# Side-chain changes in a nanobody against a Rhizobium toxin

The target is a toxin from Rhizobium, possibly a single domain of it.

Target sequence: MSYRLTRRAADNIREIYRRGTEIFGEAQAEAYHLHLEYVFELIADNPQISPERTEITPPARVHPAGSHLVIYRLKDNGDVIIIAVPNARADWQDNFG

Starting nanobody, numbered sequentially: QVQLQESGGGLVQPGGSLRLSCAASGSISKNGIMGWYRQTPGNQRELVATISYRGFTYYADSLKGRFTISRENAENTVYLQMNSLKPEDTAIYYCKYMVRVNAYTRVSYWGQGTQVTVSS

Computed backbone of the complex, before any changes:
């Protein structure tokens, strides 16, 4: 097991897929989903790839993934938790403090 | 609960081709994503390609065009066709199987790796 998702992150991913299928078609949505899963694995293998953002409450790390951001944190034991996958152009910081 | 067996690695001259195979056994799901990664000494594993059960693919940008991933679902086997091999392709190639066991939990399994050596 390389990482876990919060409910918010899982909901984000489902909505991204649903809207992507509606707007761009299944092939594009599937390719984008594979890209997201790859980014999650990259983070899990390199948890400190993005710096911790202390202006966010509670502090979290932010890594780009296509048109989205991957918000994550490390647990005390080093495990990675994917907190949210907001659109990069949205006011995502309003949901974090 | 999933075992992966890679094969097809070996020594090849520059410009040559190899076809890697990875057979998955155990609790295989239609939601499983299979893929190939590679690793050189002192570096992190890097993505080569992934493929969904339905056949949708994703490739690392640097490898597009020379490598092709494919999947035979009846045999739970994924393949990597590697053409126009270069010395920088020398690495241990790992098969990976990833499945969503529920909405929140992903589980990944790795093979033991197969060495590909491209000698100039």
């Amino acid at each position: 097991m390389s990482y876990r998702l919060t409910r918010r992150a899982a909901d984000n991913i489902r909505e991204i897929y649903r809207r992507g299928t509606e707007i761009f078609g299944e092939a594009q949505a599937e390719a984008y989903h594979l890209h997201l899963e790859y980014v999650f694995e990259l983070i899990a293998d390199n948890p400190q790839i993005s710096p911790e953002r202390t202006e966010i409450t509670p502090p979290a790390r932010v890594h780009p993934a296509g048109s989205h951001l991957v918000i994550y944190r490390l647990k005390d034991n080093g495990d990675v938790i994917i907190i949210a996958v907001p659109n990069a152009r949205a006011d995502w910081q309003d949901n974090f403090g | 609960q999933v075992q992966l067996q890679e094969s097809g690695g070996g020594l090849v001259q520059p410009g040559g081709s190899l076809r890697l195979s990875c057979a998955a056994s155990g609790s295989i799901s239609k939601n499983g994503i299979m893929g190939w990664y590679r690793q050189t000494p002192g570096n992190q594993r890097e993505l080569v390609a992934t493929i969904s059960y339905r056949g949708f693919t994703y490739y690392a940008d640097s490898l597009k065009g020379r490598f092709t991933i494919s999947r035979e679902n009846a045999e739970n086997t994924v393949y990597l066709q590697m053409n126009s091999l270069k010395p920088e392709d020398t690495a241990i190639y790992y098969c990976k199987y990833m499945v969503r066991v529920n909405a929140y939990t992903r589980v990944s399994y790795w093979g033991q790796g197969t060495q590909v050596t491209v000698s100039s």

All structures here are computed, and every binding outcome is judged from those models rather than measured.

## 1. Thr57Val

What happens when the nanobody's CDR2 takes the change Thr57Val?

Prediction: The mutant ranks about level with the start, which remains the working design. Thr57 only grazes target Ala31 and Leu34, so its hydroxyl probably matters little, although the mutant's pose is uncertain.

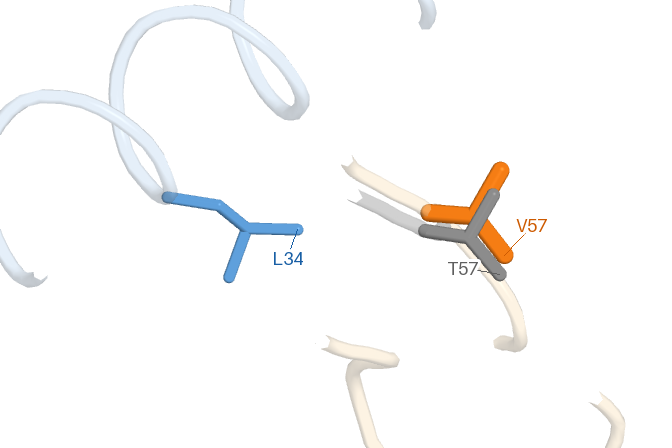
Thr57Val near target Leu34, with the old side chain gray, the new one orange and target residues blue. In every panel, a dashed line is a polar contact in that particular model; some don't hold up in repeat predictions, and the text doesn't count them.

## 2. Thr50Asn, Thr57Val and Tyr104Asp

How do Thr50Asn and Thr57Val in CDR2 fare alongside Tyr104Asp in CDR3?

Prediction: Computed binding goes down. Both threonines lie at the fringe of the interface, whereas Tyr104 rests against target Leu5, Thr6, Arg7 and Ala10. Aspartate may suit that patch poorly, but the mutant has no reliable pose and no single change can be blamed.

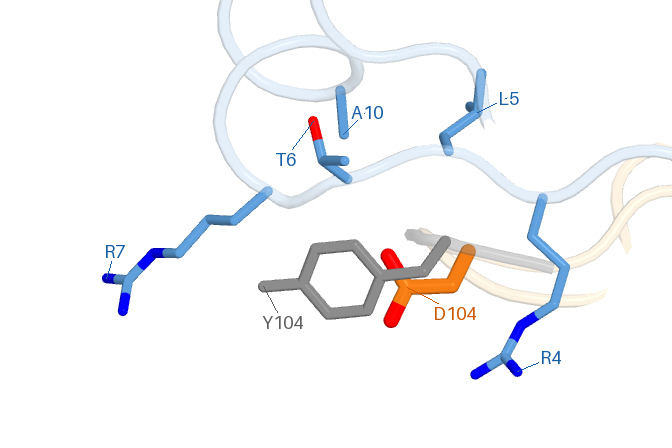
Tyr104Asp with target Arg4, Leu5, Thr6, Arg7 and Ala10.

## 3. Ser52Thr, Tyr58Pro and Ser108Gly

What follows from Ser52Thr and Tyr58Pro in CDR2, plus Ser108Gly in CDR3?

Prediction: The mutant ranks worse, and its placement is uncertain. Ser52 makes little contact, but Tyr58 covers target Leu34, His35 and Tyr38, and Ser108 hydrogen-bonds to target Glu41. Removing the ring or the serine hydroxyl could be costly, and proline may also distort the backbone.

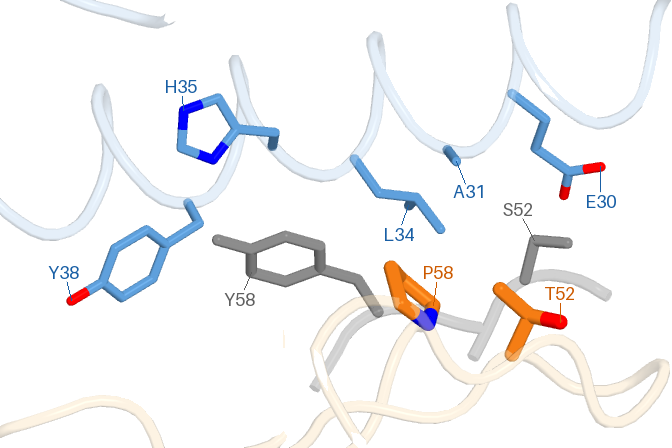
Tyr58Pro and Ser52Thr near target Glu30, Leu34, His35 and Tyr38.

## 4. Phe56His

What does exchanging one ring for another, Phe56His, do in CDR2?

Prediction: It is predicted to diminish binding. Phe56 lies against Glu26, Ala27 and Glu30 on a target helix. The smaller, more polar histidine plausibly covers that surface less well, though the model cannot place this mutant reliably.

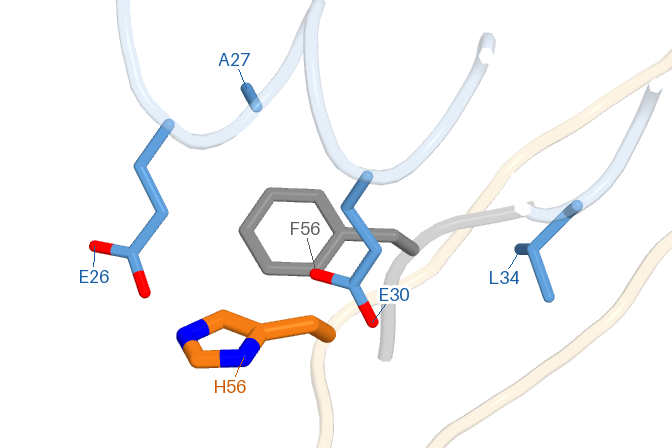
Phe56His beside target Glu26, Ala27, Glu30 and Leu34.

## 5. Tyr104Thr

How does the complex respond to Tyr104Thr in CDR3?

Prediction: Computed binding is essentially unchanged, and the working design stays. Threonine gives up the contacts with target Thr6 and Ala10 and a hydrogen bond to Arg7. It still touches target Leu5 and Arg7 and keeps the backbone hydrogen bond to Leu5, suggesting that this strand pairing matters more than the ring.

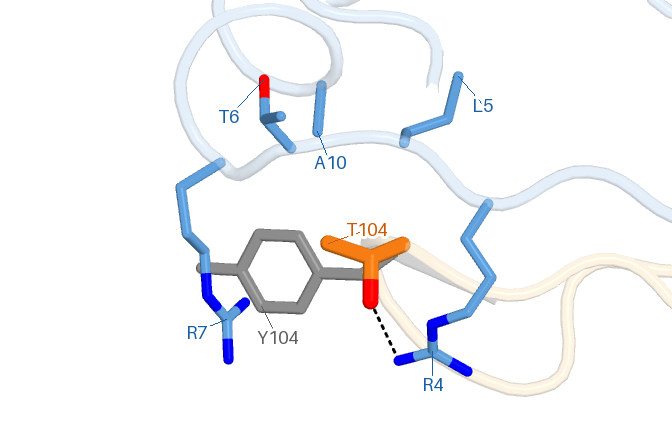
Tyr104Thr with target Arg4, Leu5, Thr6, Arg7 and Ala10.

## 6. Ile33Gln, Phe56Ser and Tyr58Thr

What comes of combining Ile33Gln in CDR1 with Phe56Ser and Tyr58Thr in CDR2?

Prediction: The mutant is predicted to bind more weakly. Ile33 and Tyr58 both meet target Leu34, while Phe56 covers the helix nearby. Polar replacements probably thin this hydrophobic cover, but the new pose is unresolved and the three effects cannot be separated.

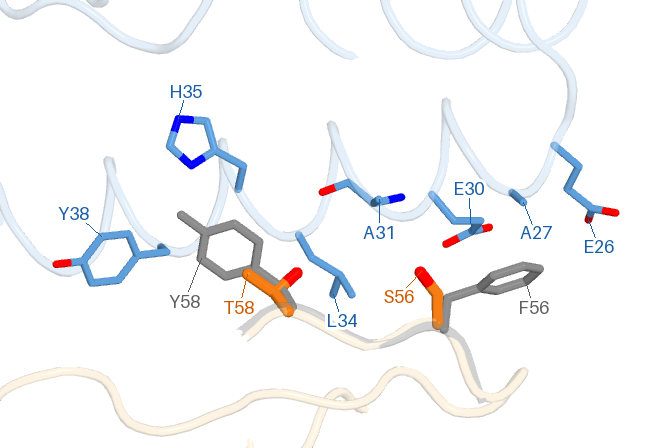
Tyr58Thr and Phe56Ser, laid onto the earlier design's pose, near target Ala27, Glu30, Leu34 and Tyr38.

## 7. Ala103Glu

What is the effect of adding a negative charge to CDR3 with Ala103Glu?

Prediction: The change is predicted to stabilize the complex, and the mutant becomes the working design. Alanine only brushes target Leu5 and Ala10, while the longer glutamate forms a salt bridge with target Arg14.

Nanobody Arg106 and Ser108 also gain backbone hydrogen bonds to target Tyr3 and Met1, respectively, and framework Tyr37 meets target Tyr38. The new charge pair may help seat CDR3 along the target's first strand.

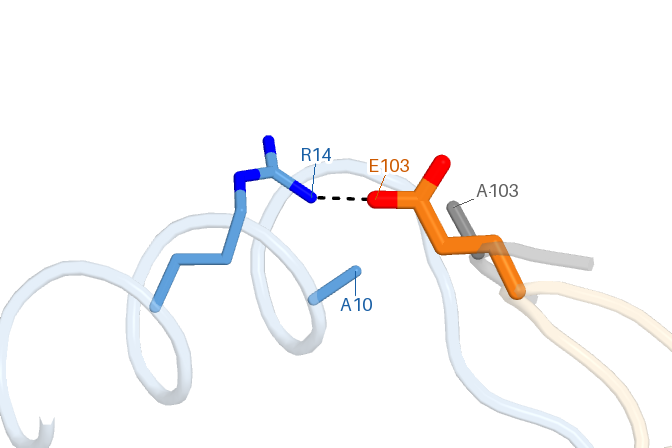
Ala103Glu with target Ala10 and Arg14.

## 8. Thr50Val

How does Thr50Val in CDR2 compare with the working design?

Prediction: The two rank about the same, so the change is not kept. Valine swaps a hydroxyl for a methyl group and settles against target Leu34, which threonine only skims. The added contact brings no evident gain.

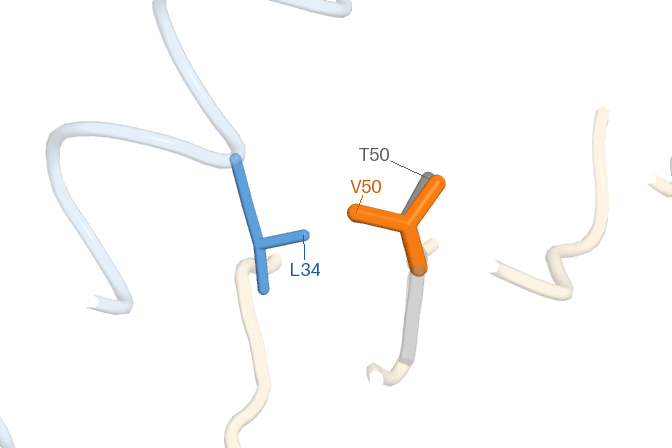
Thr50Val beside target Leu34.

## 9. Arg106Lys

What happens when Arg106Lys exchanges one positive side chain for another in CDR3?

Prediction: The mutant ranks worse. Arg106 lies along target Tyr3, pairs with its backbone and forms a salt bridge with target Glu37. Lysine is shorter and lacks the flat guanidinium group, so it may struggle to serve both partners, though its pose is uncertain.

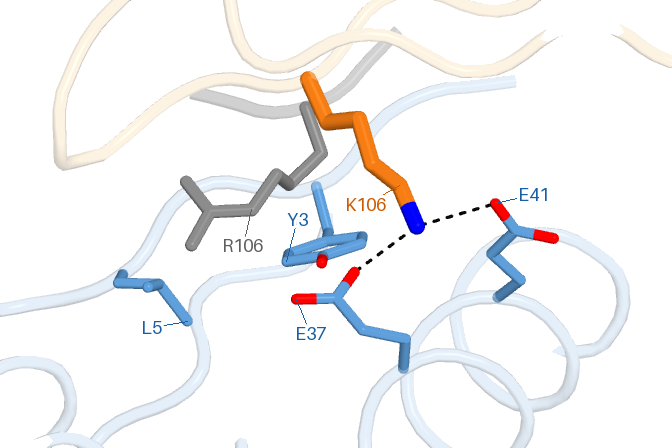
Arg106Lys among target Tyr3, Leu5, Glu37 and Glu41.

## 10. Arg54Tyr

How does the nanobody fare with Arg54Tyr in CDR2?

Prediction: Computed binding goes down sharply. Arg54 forms salt bridges with target Glu26 and Glu30, which sit one helical turn apart. No dependable pose emerges for the mutant, but a neutral tyrosine cannot supply that charge pairing.

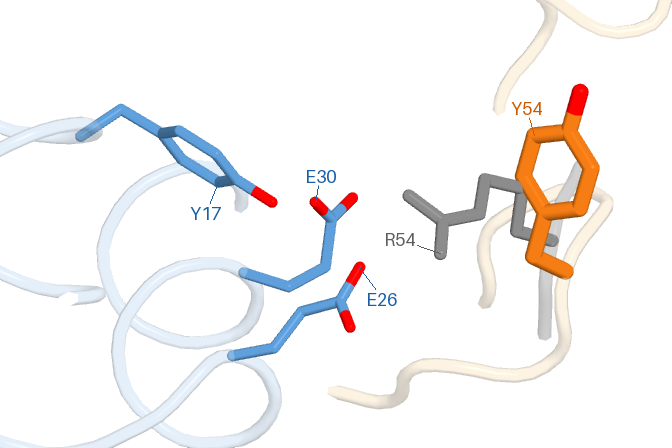
Arg54Tyr near target Tyr17, Glu26 and Glu30.

## 11. Arg54His

And what about Arg54His at the same CDR2 position?

Prediction: This mutant is predicted to bind more weakly than the working design, again with an uncertain pose. Histidine is short and mostly uncharged at neutral pH, so it is probably a poor partner for the two target glutamates.

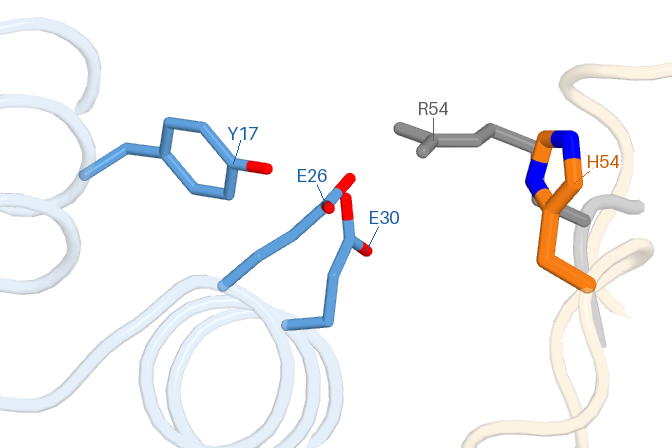
Arg54His near target Tyr17, Glu26 and Glu30.

## 12. Phe56Asn

What does Phe56Asn do to CDR2's hold on the target helix?

Prediction: It is predicted to destabilize the complex, and the mutant cannot be positioned with confidence. Like histidine, asparagine offers less nonpolar surface than phenylalanine. Both results suggest that target Ala27 and the stems of Glu26 and Glu30 favor a broad hydrophobic partner.

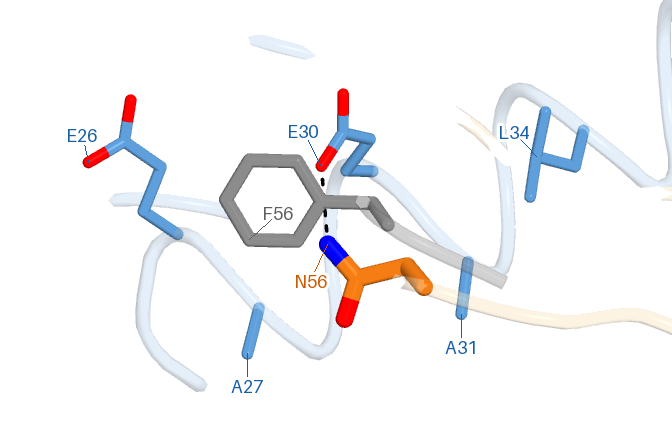
Phe56Asn beside target Glu26, Ala27, Glu30, Ala31 and Leu34.

## 13. Met98Leu

What results from the hydrophobic swap Met98Leu in CDR3?

Prediction: Computed binding goes up, and Leu98 joins Glu103 in the working design. Methionine leans on target Glu37, whereas leucine leans on Glu41, one turn along the helix. Nanobody Val107 also gains contact with target Ser2. The branched, less flexible leucine may fit this space more snugly.

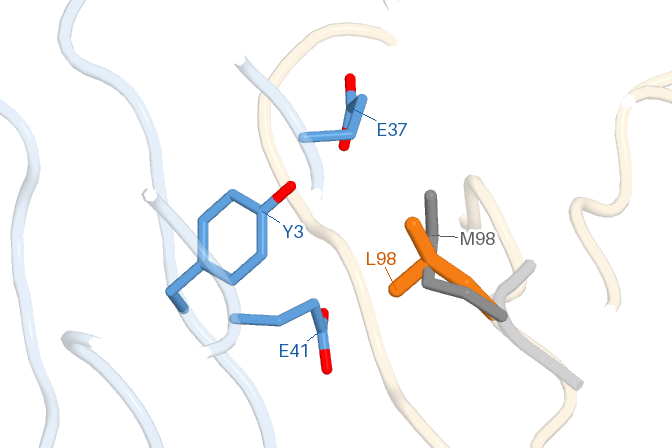
Met98Leu with target Tyr3, Glu37 and Glu41.

## 14. Lys30Ser, Val99Ala and Val101Pro

How does Lys30Ser in CDR1 fare together with Val99Ala and Val101Pro in CDR3?

Prediction: The trio is predicted to boost binding greatly, and all three changes enter the working design. None of these positions holds a lasting contact with the target, before or after. Elsewhere, nanobody Arg106 gains contact with target Leu5, and Val107 leaves target Ser2.

These small shifts do not explain so large a gain. Proline might stiffen CDR3 in a useful shape, but no change is tested alone.

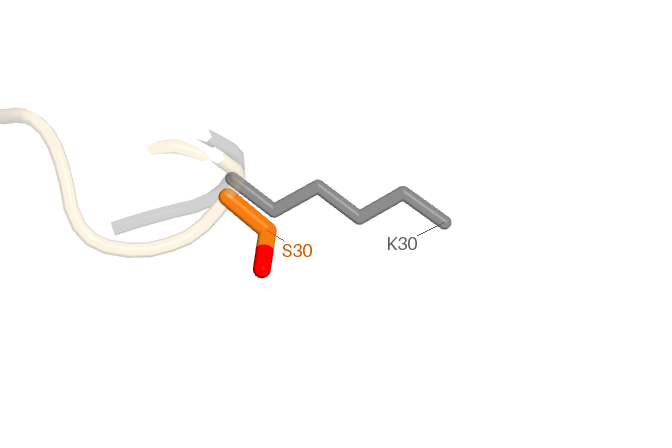
Lys30Ser, with no target residue close enough to be drawn.

## 15. Arg106Phe

What happens when Arg106Phe puts an aromatic ring in CDR3?

Prediction: The mutant ranks worse. Phenylalanine keeps the backbone bond to target Tyr3 and the contacts with Tyr3 and Leu5, but loses the salt bridge to target Glu37. Nanobody Arg100 also lets go of target His33 and Glu37, and nanobody Tyr37 parts from target Tyr38. Taken with the lysine result, this suggests that the position needs both arginine's charge and its shape.

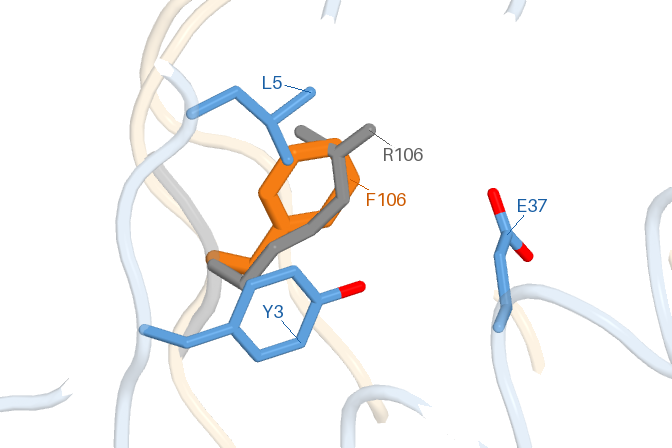
Arg106Phe with target Tyr3, Leu5 and Glu37.

## 16. Arg54Phe, Phe56Met and Leu98Ile

What follows from Arg54Phe and Phe56Met in CDR2, with Leu98Ile in CDR3?

Prediction: The mutant is predicted to bind far more weakly and is set aside. Phe54 makes no lasting contact, leaving target Glu26 and Glu30 without their salt bridges. Met56 touches target Ala27 and Glu30 but not Glu26, while Ile98 still meets target Glu41.

Nanobody Lys96 gains a salt bridge to target Asp45, but Arg100 loses its own to target Glu37, and Arg106 leaves target Leu5. The single changes at position 54 make the missing arginine a likely contributor, though the other two changes may share the cost.

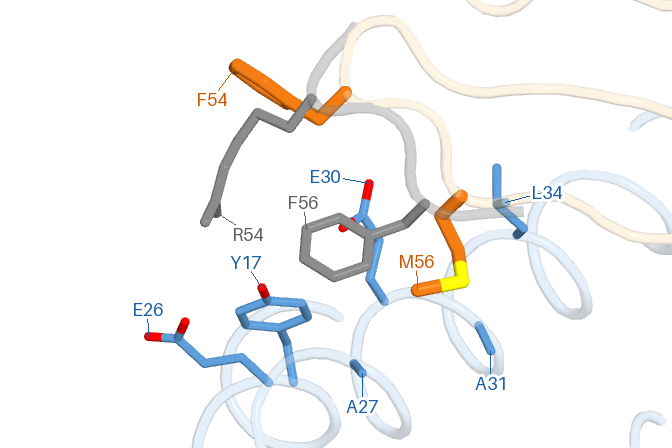
Phe56Met and Arg54Phe near target Tyr17, Glu26, Ala27, Glu30 and Leu34.

## What the target wants from a binder

The best design is mutant 14, which carries Lys30Ser, Met98Leu, Val99Ala, Val101Pro and Ala103Glu. It ranks far better than the start, and its interface is modelled with confidence.

Final sequence: QVQLQESGGGLVQPGGSLRLSCAASGSISSNGIMGWYRQTPGNQRELVATISYRGFTYYADSLKGRFTISRENAENTVYLQMNSLKPEDTAIYYCKYLARPNEYTRVSYWGQGTQVTVSS

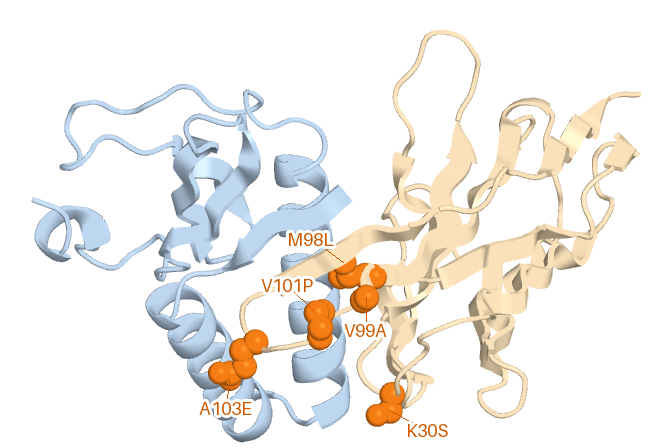
The whole final complex, with the target pale blue, the nanobody pale orange and the side chains that differ from the start as orange spheres.

The predictions favor positive side chains facing the target's acidic helix: Arg54 for target Glu26 and Glu30, Arg100 and Arg106 for target Glu37, and Lys96 for target Glu41. Target Arg14 invites the opposite charge, supplied by Glu103.

They also favor hydrophobic cover along that helix, with Phe56 over target Ala27, Ile33 and Tyr58 around target Leu34, and Leu98 against target Glu41. CDR3 pairs its backbone with target Met1, Tyr3 and Leu5, and position 104 can do its part with either tyrosine or threonine.

The changes the predictions disfavor are neutral rings in place of Arg54, lysine or phenylalanine in place of Arg106, and smaller polar residues in place of Phe56. Valine at nanobody position 50 or 57 makes little computed difference, while loop positions that do not touch the target can, changed together, matter a great deal.